Side-chain swaps in a minibinder against a Terrabacteria group transposase

The target is a transposase from the Terrabacteria group, or possibly one domain of it.

Target sequence: MGRRGYPAEFRRRVLDLLNTGRSVASIAHDLQISDQTIYAWRRQDRIDRGEIPGLSTAENAELRAAKKRIAELELQLAVTTKAVEVLKAETSPKGDTRRSS

Starting binder sequence: LERWRRLLRALISLSDRQQEVLRMIAASAGMSEAYRAALIDELRSLVIEFEEVLRMLKAEVRRAEEENAEEWGGGALNQ

In silico complex, binder last:
């Protein structure tokens, strides 16, 4: 998604210009954006419309959110794993408990 | 994507239960040692299950990443 510099409405307008028959090169020159950016927007639009295979814009957002959540959950696992180890050591002072985990 | 959502909901539920059991352990100073040991064993079981489900979620996400990269040629996958 052309975040940071390109709102979705601007992207939609560019795609509409392609549909009027203007070339990618013409639009890229007039708007001072790379033709690669315009090609990427068209490809993502085709994916979102089901014309070619790929992850939709919504699915890519879900993927990014899932990766962020996994990192958070990995930290939680590490913390609670250590909490169990500490608590077991404190309630079993005899030392016949397994060394770790 | 449906497997992701199901696995993620399971992890959130396990996380909520882990936090509840931790609070019960912290509040258990006047309780029997058997009661505390049972809570610690339950926490351990929850952690083990959490780890297994997290492993499954990571595998599903990795597979989706590989499919997405192949279709785009791996370049500007998006920053």
């Amino acid at each position: 998604m052309g975040r940071r510099g390109y709102p979705a409405e601007f992207r939609r307008r560019v795609l509409d210009l392609l549909n009027t028959g203007r070339s990618v090169a013409s639009i890229a020159h007039d708007l001072q954006i790379s033709d690669q950016t315009i090609y990427a927007w068209r490809r993502q639009d085709r994916i979102d419309r089901g014309e070619i295979p790929g992850l939709s814009t919504a699915e890519n957002a879900e993927l990014r959110a899932a990766k962020k959540r996994i990192a958070e959950l990995e930290l939680q696992l590490a913390v609670t794993t250590k909490a169990v180890e500490v608590l077991k050591a404190e309630t079993s002072p005899k030392g016949d408990t397994r060394r770790s985990s | 994507l449906e497997r992701w959502r199901r696995l993620l909901r399971a992890l959130i539920s396990l996380s909520d239960r882990q936090q509840e059991v931790l609070r019960m352990i912290a509040a258990s100073a006047g309780m029997s040692e058997a009661y505390r040991a049972a809570l610690i064993d339950e926490l351990r079981s929850l952690v083990i299950e959490f780890e297994e489900v997290l492993r499954m979620l990571k595998a599903e996400v990795r597979r989706a990443e590989e499919e997405n990269a192949e279709e785009w040629g791996g370049g500007a996958l998006n920053q």

All structures and effects described here are computed, not measured, and real binding may differ.

The first step is p.Glu65Phe, after which predicted affinity for the target is essentially unchanged. Glu65, in the binder's second helix, lies against target Leu63 and forms a salt bridge with target Lys67. Phenylalanine keeps only the leucine contact, which binder Ala64 now shares. The salt bridge appears dispensable, or is offset by nonpolar packing, and the starting design remains the baseline.

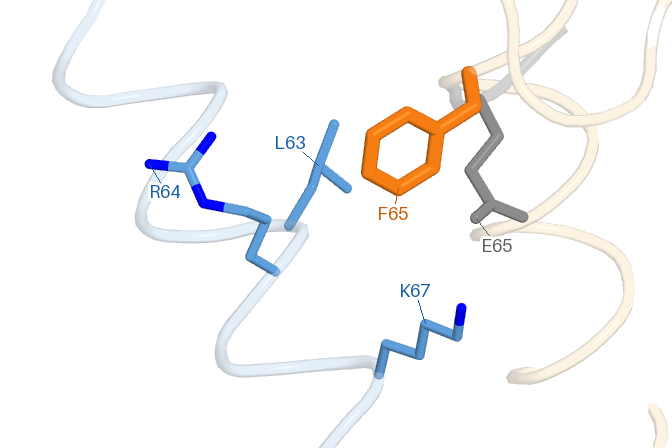
The p.Glu65Phe swap, with the old side chain in gray, the new one in orange, and target Leu63, Arg64 and Lys67 in blue. Dashes in these pictures mark polar contacts in a single prediction; the discussion ignores those that don't recur across predictions.

With p.Trp72Ser and p.Leu77Ala together, affinity is expected to stay put. Trp72 in the binder's second helix rests on target Ala40 and Arg43, whereas the small serine only grazes Arg43. Binder position 77 lies in a loop and has no lasting contact in either form. The contacts do not explain why losing the large ring costs so little, and neither swap is kept.

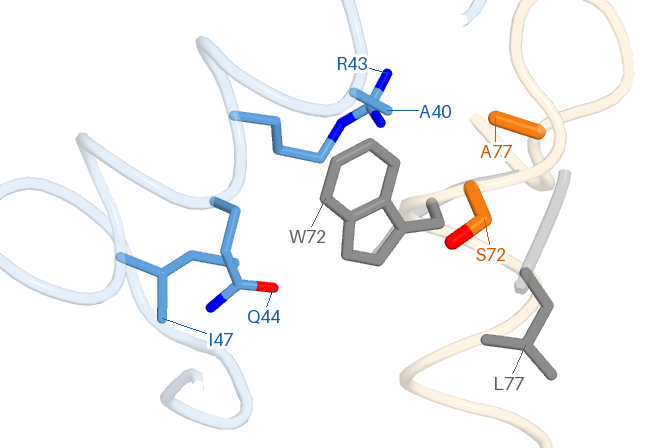
The p.Trp72Ser and p.Leu77Ala swaps, shown with target Ala40, Arg43, Gln44 and Ile47.

After p.Glu65Trp and p.Glu71Ala, the binder is predicted to match the baseline in affinity. Tryptophan gives up the salt bridge but spreads across target Leu63, Arg64 and Lys67. Farther along the second helix, binder Glu71 touches target Pro53 and hydrogen bonds to the backbone of target Gly54; alanine replaces these contacts with a backbone hydrogen bond to target Arg43. Gains and losses may balance, and the baseline stands.

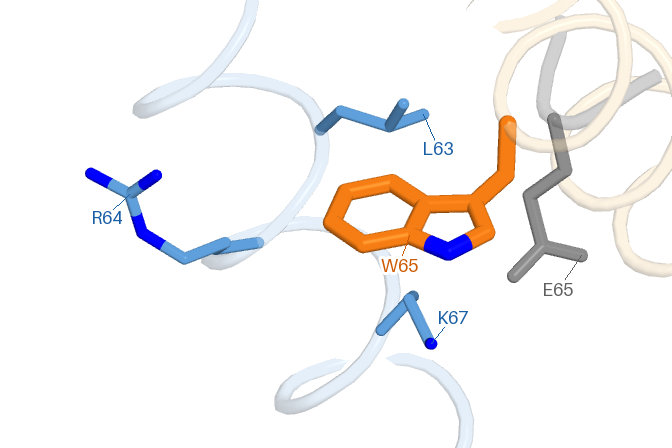
The p.Glu65Trp swap beside target Leu63, Arg64 and Lys67.

The next step pairs p.Ser15Gln with p.Asn68Glu, and modelled affinity is about the same. In the binder's first helix, Ser15 hydrogen bonds to target Gln76, while the longer glutamine simply leans on it. In the second helix, position 68 meets target Leu55 as either asparagine or glutamate. Both sites keep their partners, which may account for the tie, and the pair is set aside.

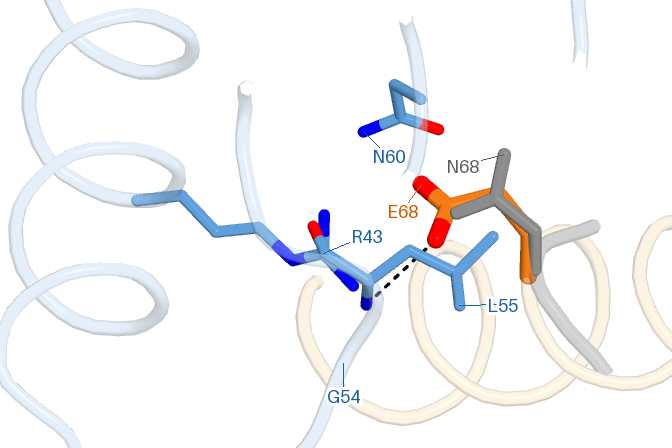
The p.Asn68Glu swap with target Arg43, Gly54, Leu55 and Asn60.

With p.Leu11Met and p.Gln18Tyr, both in the first helix, affinity is expected to fall steeply. In the baseline, binder Leu11 sits against target Leu73 and binder Gln18 hydrogen bonds to target Gln76. The variant cannot be placed reliably on the target, so its contacts are unknown. Longer or bulkier side chains may fit poorly on this face, but neither swap can be blamed individually, and both are dropped.

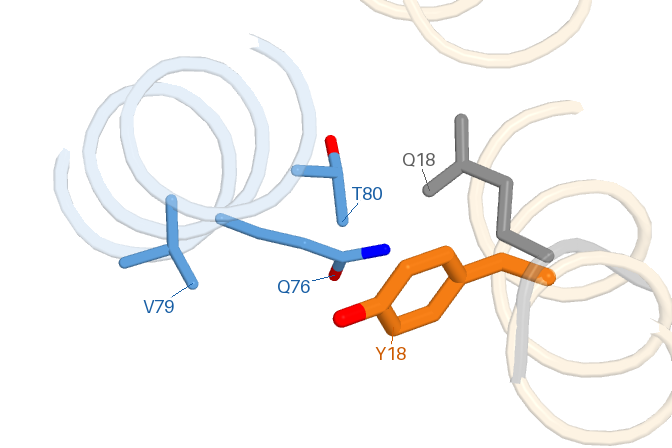
The p.Gln18Tyr swap, with the variant laid onto the earlier design's pose, near target Gln76, Val79 and Thr80.

After p.Arg44Glu and p.Glu71Thr, the binder shows a predicted gain in affinity over the baseline. Arg44, in the binder's second helix, lies against target Val84 and Lys88, bringing two positive charges close together. Glutamate preserves the packing and forms a salt bridge with the lysine. Binder Thr71 trades the contacts with target Pro53 and Gly54 for a backbone hydrogen bond to target Arg43. Relief of charge repulsion is a plausible cause, although the step does not separate the swaps. Both enter the new baseline.

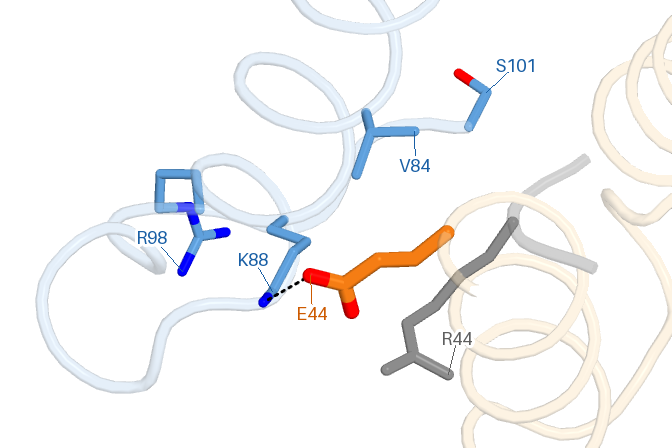
The p.Arg44Glu swap with target Val84, Lys88, Arg98 and Ser101.

Computed affinity after p.Glu51His is little changed. Binder Glu51, midway along the second helix, touches target Leu77, and histidine does likewise. A leucine offers no partner for a charge, so the carboxylate probably adds little here. The baseline keeps glutamate.

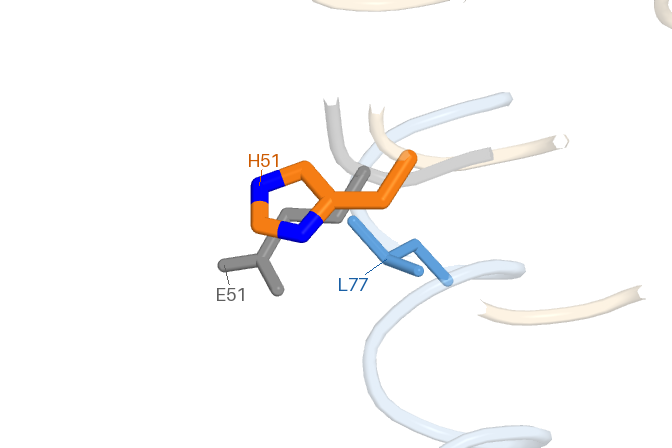
The p.Glu51His swap next to target Leu77.

When p.Glu65Met is combined with p.Trp72Gln, affinity is expected to hold steady. Methionine covers target Leu63 and Lys67 without the salt bridge. Binder Trp72, which in this baseline spans target Ala40, Arg43, Gln44 and Ile47, gives way to a glutamine with no stable partner. Elsewhere, binder Trp4 picks up target Ala66 and binder Ala64 picks up target Leu63. The ring at position 72 again seems less important than its contacts suggest. Neither swap is carried forward.

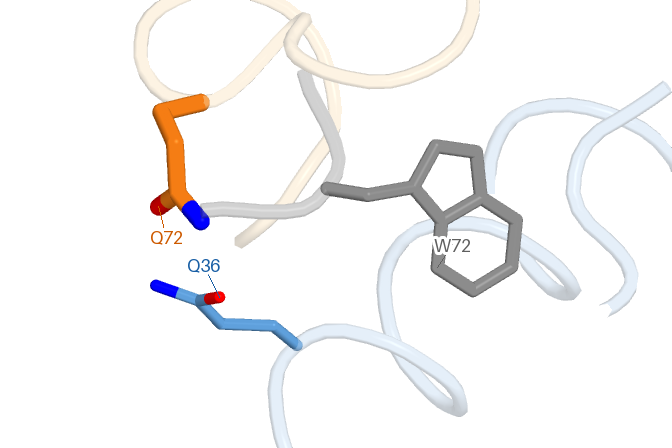
The p.Trp72Gln swap, with the old binder laid onto the new pose and target Gln36 drawn.

After p.Lys58Met, predicted affinity is on a par with the baseline. Lys58 in the binder's second helix lies across target Ile70 and Glu74 and pairs with the glutamate's charge. Methionine retains the packing without that pairing, while binder Trp4 gains target Ala66 and binder Val47 loses target Thr81. The lysine's long nonpolar stem may supply much of its value. The baseline is retained.

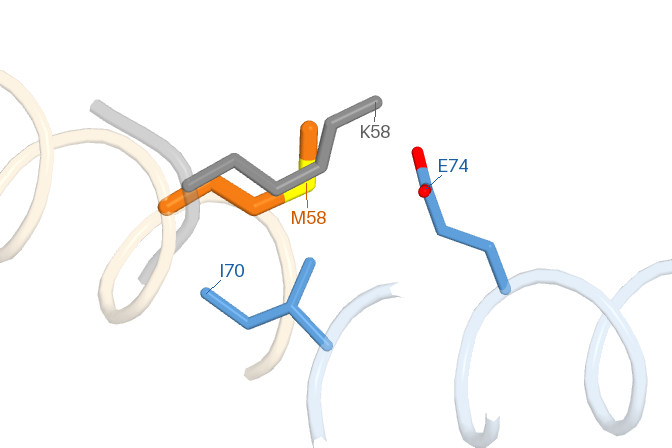
The p.Lys58Met swap beside target Ile70 and Glu74.

Modelled affinity after p.Glu44Tyr is effectively unchanged. Tyrosine still rests on target Val84 and Lys88 but makes no salt bridge. Since a neutral residue serves about equally well, any earlier benefit at this position probably owes more to removing arginine than to creating an ion pair. Glu44 stays in the binder.

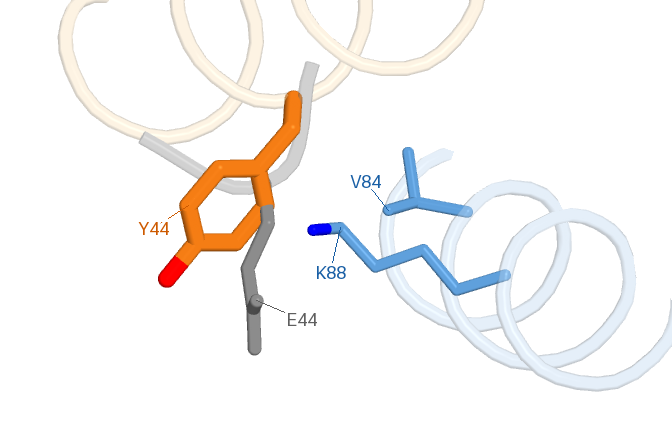
The p.Glu44Tyr swap with target Val84 and Lys88.

With p.Leu11Phe alone, affinity is predicted to decrease sharply. The ring touches target Leu73, as the leucine does, but the second helix changes its contacts: binder Leu54 loses target Leu73, binder Lys58 no longer packs against target Glu74, and binder Leu43 gains target Thr80. One reading is that, among its present neighbors, the larger side chain crowds the interface and disturbs the adjoining helix. The swap is rejected.

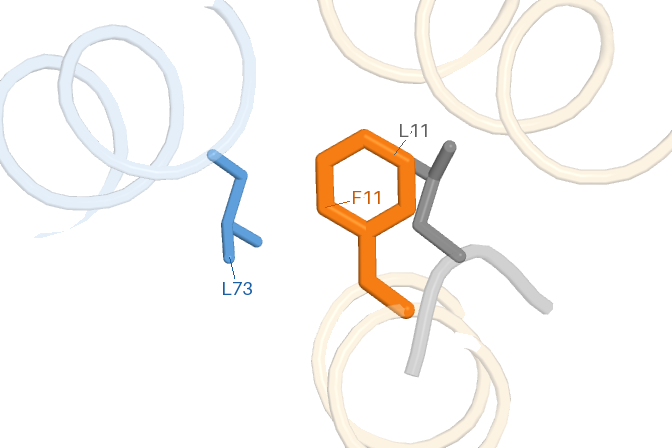
The p.Leu11Phe swap against target Leu73.

After p.Asn78Gly, the binder is expected to bind about as strongly as the baseline. The position is in the loop at the binder's C-terminal end, where neither residue engages the target consistently, so there is probably little to gain or lose. Asparagine is kept.

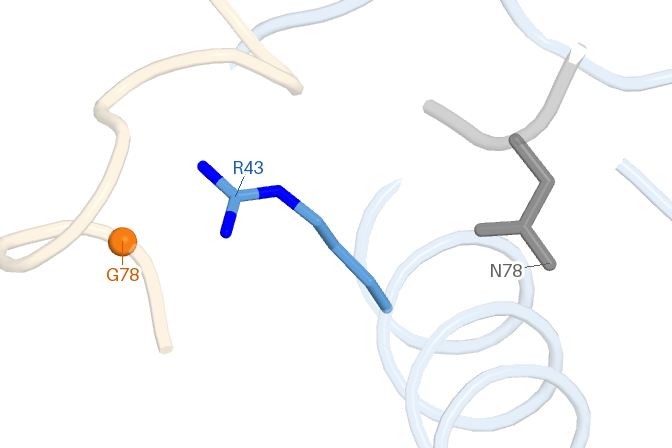
The p.Asn78Gly swap, with the old binder laid onto the new pose and target Arg43 drawn.

Predicted affinity after p.Ser15Thr is much as before. Threonine also carries a hydroxyl group and preserves the hydrogen bond to target Gln76. Its extra methyl seems tolerated, although binder Val47 loses touch with target Thr81. The baseline continues with serine.

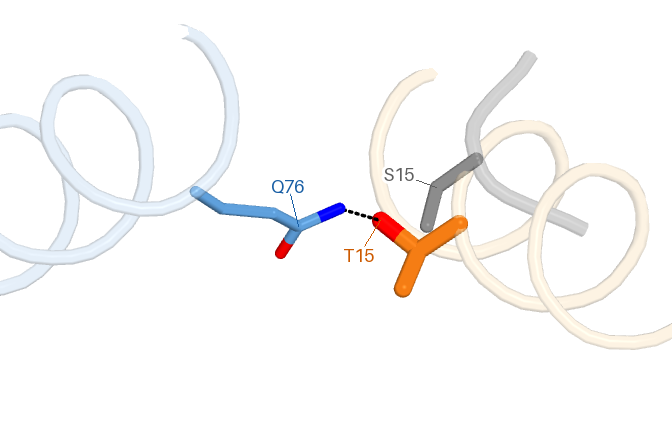
The p.Ser15Thr swap next to target Gln76.

In the case of p.Glu51Leu, affinity is expected to stay level. Leucine meets target Leu77 just as glutamate does. A nonpolar side chain might seem the better match for that partner, but it reaches no additional target residue, and the swap is not adopted.

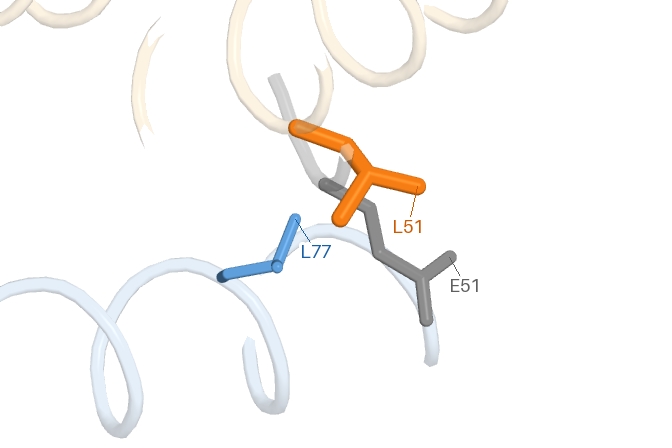
The p.Glu51Leu swap beside target Leu77.

After p.Glu44Asp and p.Glu51Ile, computed affinity remains close to that of the baseline. The shorter aspartate keeps the packing with target Val84 and Lys88 and the salt bridge to the latter, and isoleucine stays on target Leu77. Binder Trp4 gains target Ala66, while binder Val47, Phe50 and Leu54 lose target Thr81, Gln76 and Leu73, respectively. Both swapped positions appear permissive, and the baseline does not change.

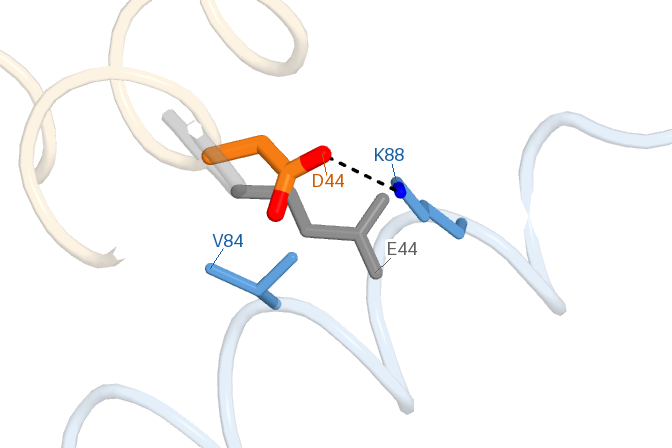
The p.Glu44Asp swap with target Val84 and Lys88.

Predicted affinity after p.Leu54Arg is improved. Leu54, in the binder's second helix, touches target Leu73 and Glu74, placing a nonpolar group beside a negative charge. Arginine leaves Leu73 but lies along Glu74 and forms a salt bridge with it. The pose also shifts: binder Trp4 and Leu8 meet target Ala66, and binder Arg5 settles against target Glu62, while binder Leu8, Val47 and Phe50 release target Arg69, Thr81 and Gln76, respectively. The gain may reflect the charge match, the new seating or both. This variant becomes the baseline.

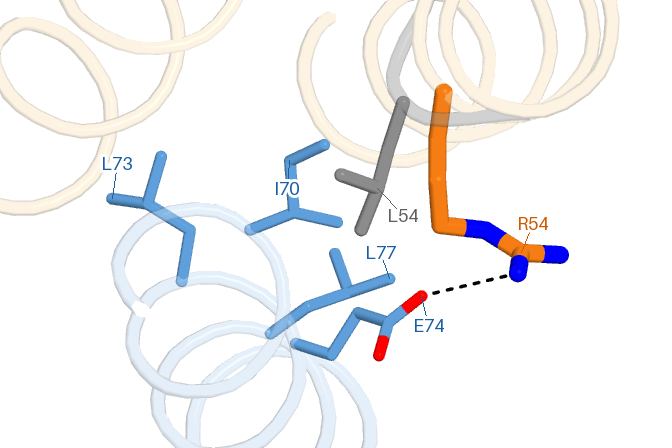
The p.Leu54Arg swap among target Ile70, Leu73, Glu74 and Leu77.

With p.Leu11Phe and p.Phe50Leu together, affinity is expected to stay about where it is. Binder Phe11 reaches target Ile70 as well as Leu73, while the smaller Leu50, on the binder's second helix, withdraws from target Leu73 and keeps target Leu77. Binder Ser15 and Val47 gain target Leu73 and Thr81, respectively, and binder Gln18 hydrogen bonds to target Thr80; binder Lys58 and Trp72 lose target Ile70 and Ile47. Shrinking position 50 may make room for a ring that was costly earlier, though binder Arg54 is also new since that step and could contribute. The pair is not kept.

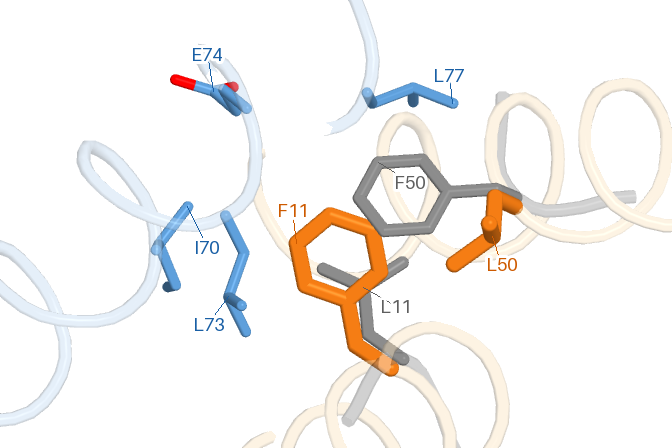
The p.Leu11Phe and p.Phe50Leu swaps with target Ile70, Leu73, Glu74 and Leu77.

After p.Phe50Gly and p.Ala64Val, the binder is predicted to gain affinity over the baseline. Binder Phe50 covers target Leu73 and Leu77, whereas glycine only brushes Leu77. Farther along the same helix, valine packs against target Leu55, where alanine only skims that residue and target Leu63. Binder Gln19 gains a hydrogen bond to target Thr80 as binder Gln18 loses contact there, binder Arg54 takes over target Leu77 from binder Glu51, and binder Val47 regains target Thr81. Glycine usually destabilizes a helix, but removing the ring may let its neighbors settle more favorably, and valine may add useful nonpolar contact. The two effects cannot be separated, and both swaps join the baseline.

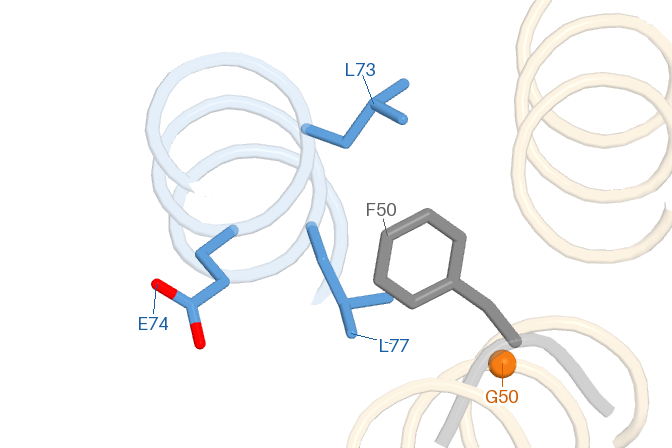
The p.Phe50Gly swap near target Leu73, Glu74 and Leu77.

Modelled affinity after p.Gln19Ser and p.Leu77Ile is about the same. Gln19 in the binder's first helix touches target Gln76 and hydrogen bonds to target Thr80, and the shorter serine holds neither contact. Binder loop position 77 remains without a regular partner. The result suggests that this hydrogen bond is not essential to the preceding gain, and neither swap is adopted.

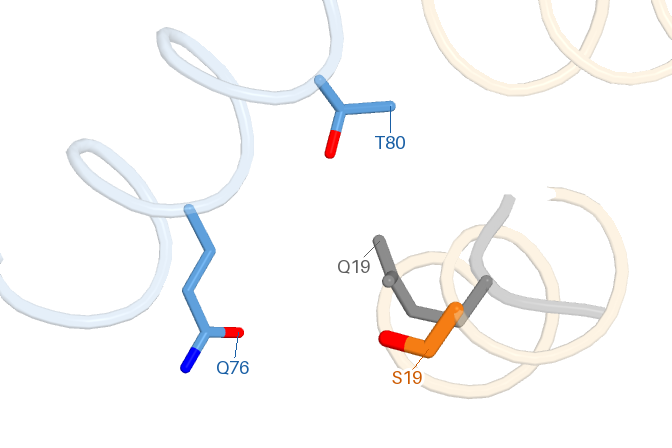
The p.Gln19Ser swap with target Gln76 and Thr80.

The best design overall carries p.Arg44Glu, p.Phe50Gly, p.Leu54Arg, p.Ala64Val and p.Glu71Thr. It ranks far above the starting design in predicted binding, and its interface is modelled with confidence.

Final binder sequence: LERWRRLLRALISLSDRQQEVLRMIAASAGMSEAYRAALIDELESLVIEGEEVRRMLKAEVRRVEEENAETWGGGALNQ

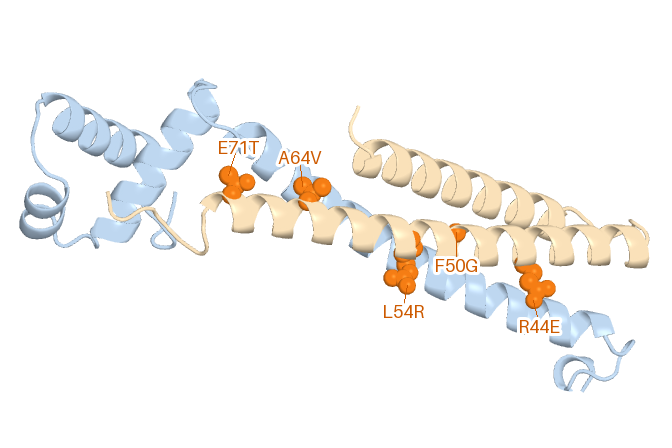
The whole final complex, with the target in pale blue, the binder in pale orange and the side chains that differ from the start as orange spheres.

The predictions favor a binder that lays nonpolar side chains along the target's helical surface and suits the charges beside it. In the first helix, binder Trp4 and Leu8 gather around target Ala66, binder Leu11 meets target Leu73, and binder Ile25 meets target Leu87. In the second, binder Ile40, Leu43 and Val47 cover the target from Leu77 to Leu87, and binder Leu57 and Val61 cover target Leu63, Lys67 and Ile70. Of these binder positions only 11 is varied, so the roles of the others rest on modelled contacts alone.

The clearest single preference is for arginine over leucine at binder position 54, opposite target Glu74. Near target Lys88, binder position 44 does about equally well with glutamate, aspartate or tyrosine, and a positive charge seems best avoided, although arginine is removed only alongside the change to threonine at binder position 71. Glycine at binder position 50 and valine at 64, the latter facing target Leu55, are likewise favored as a pair. Binder positions 15, 19, 51, 58, 65, 68 and 72 and the terminal loop accept the swaps tried with little net effect, even when a salt bridge or hydrogen bond is lost. The main thing to avoid is added bulk on the first helix opposite target Leu73 and Gln76: both large predicted losses involve replacing binder Leu11, and phenylalanine is tolerated there only in a binder that also has Leu50 and Arg54.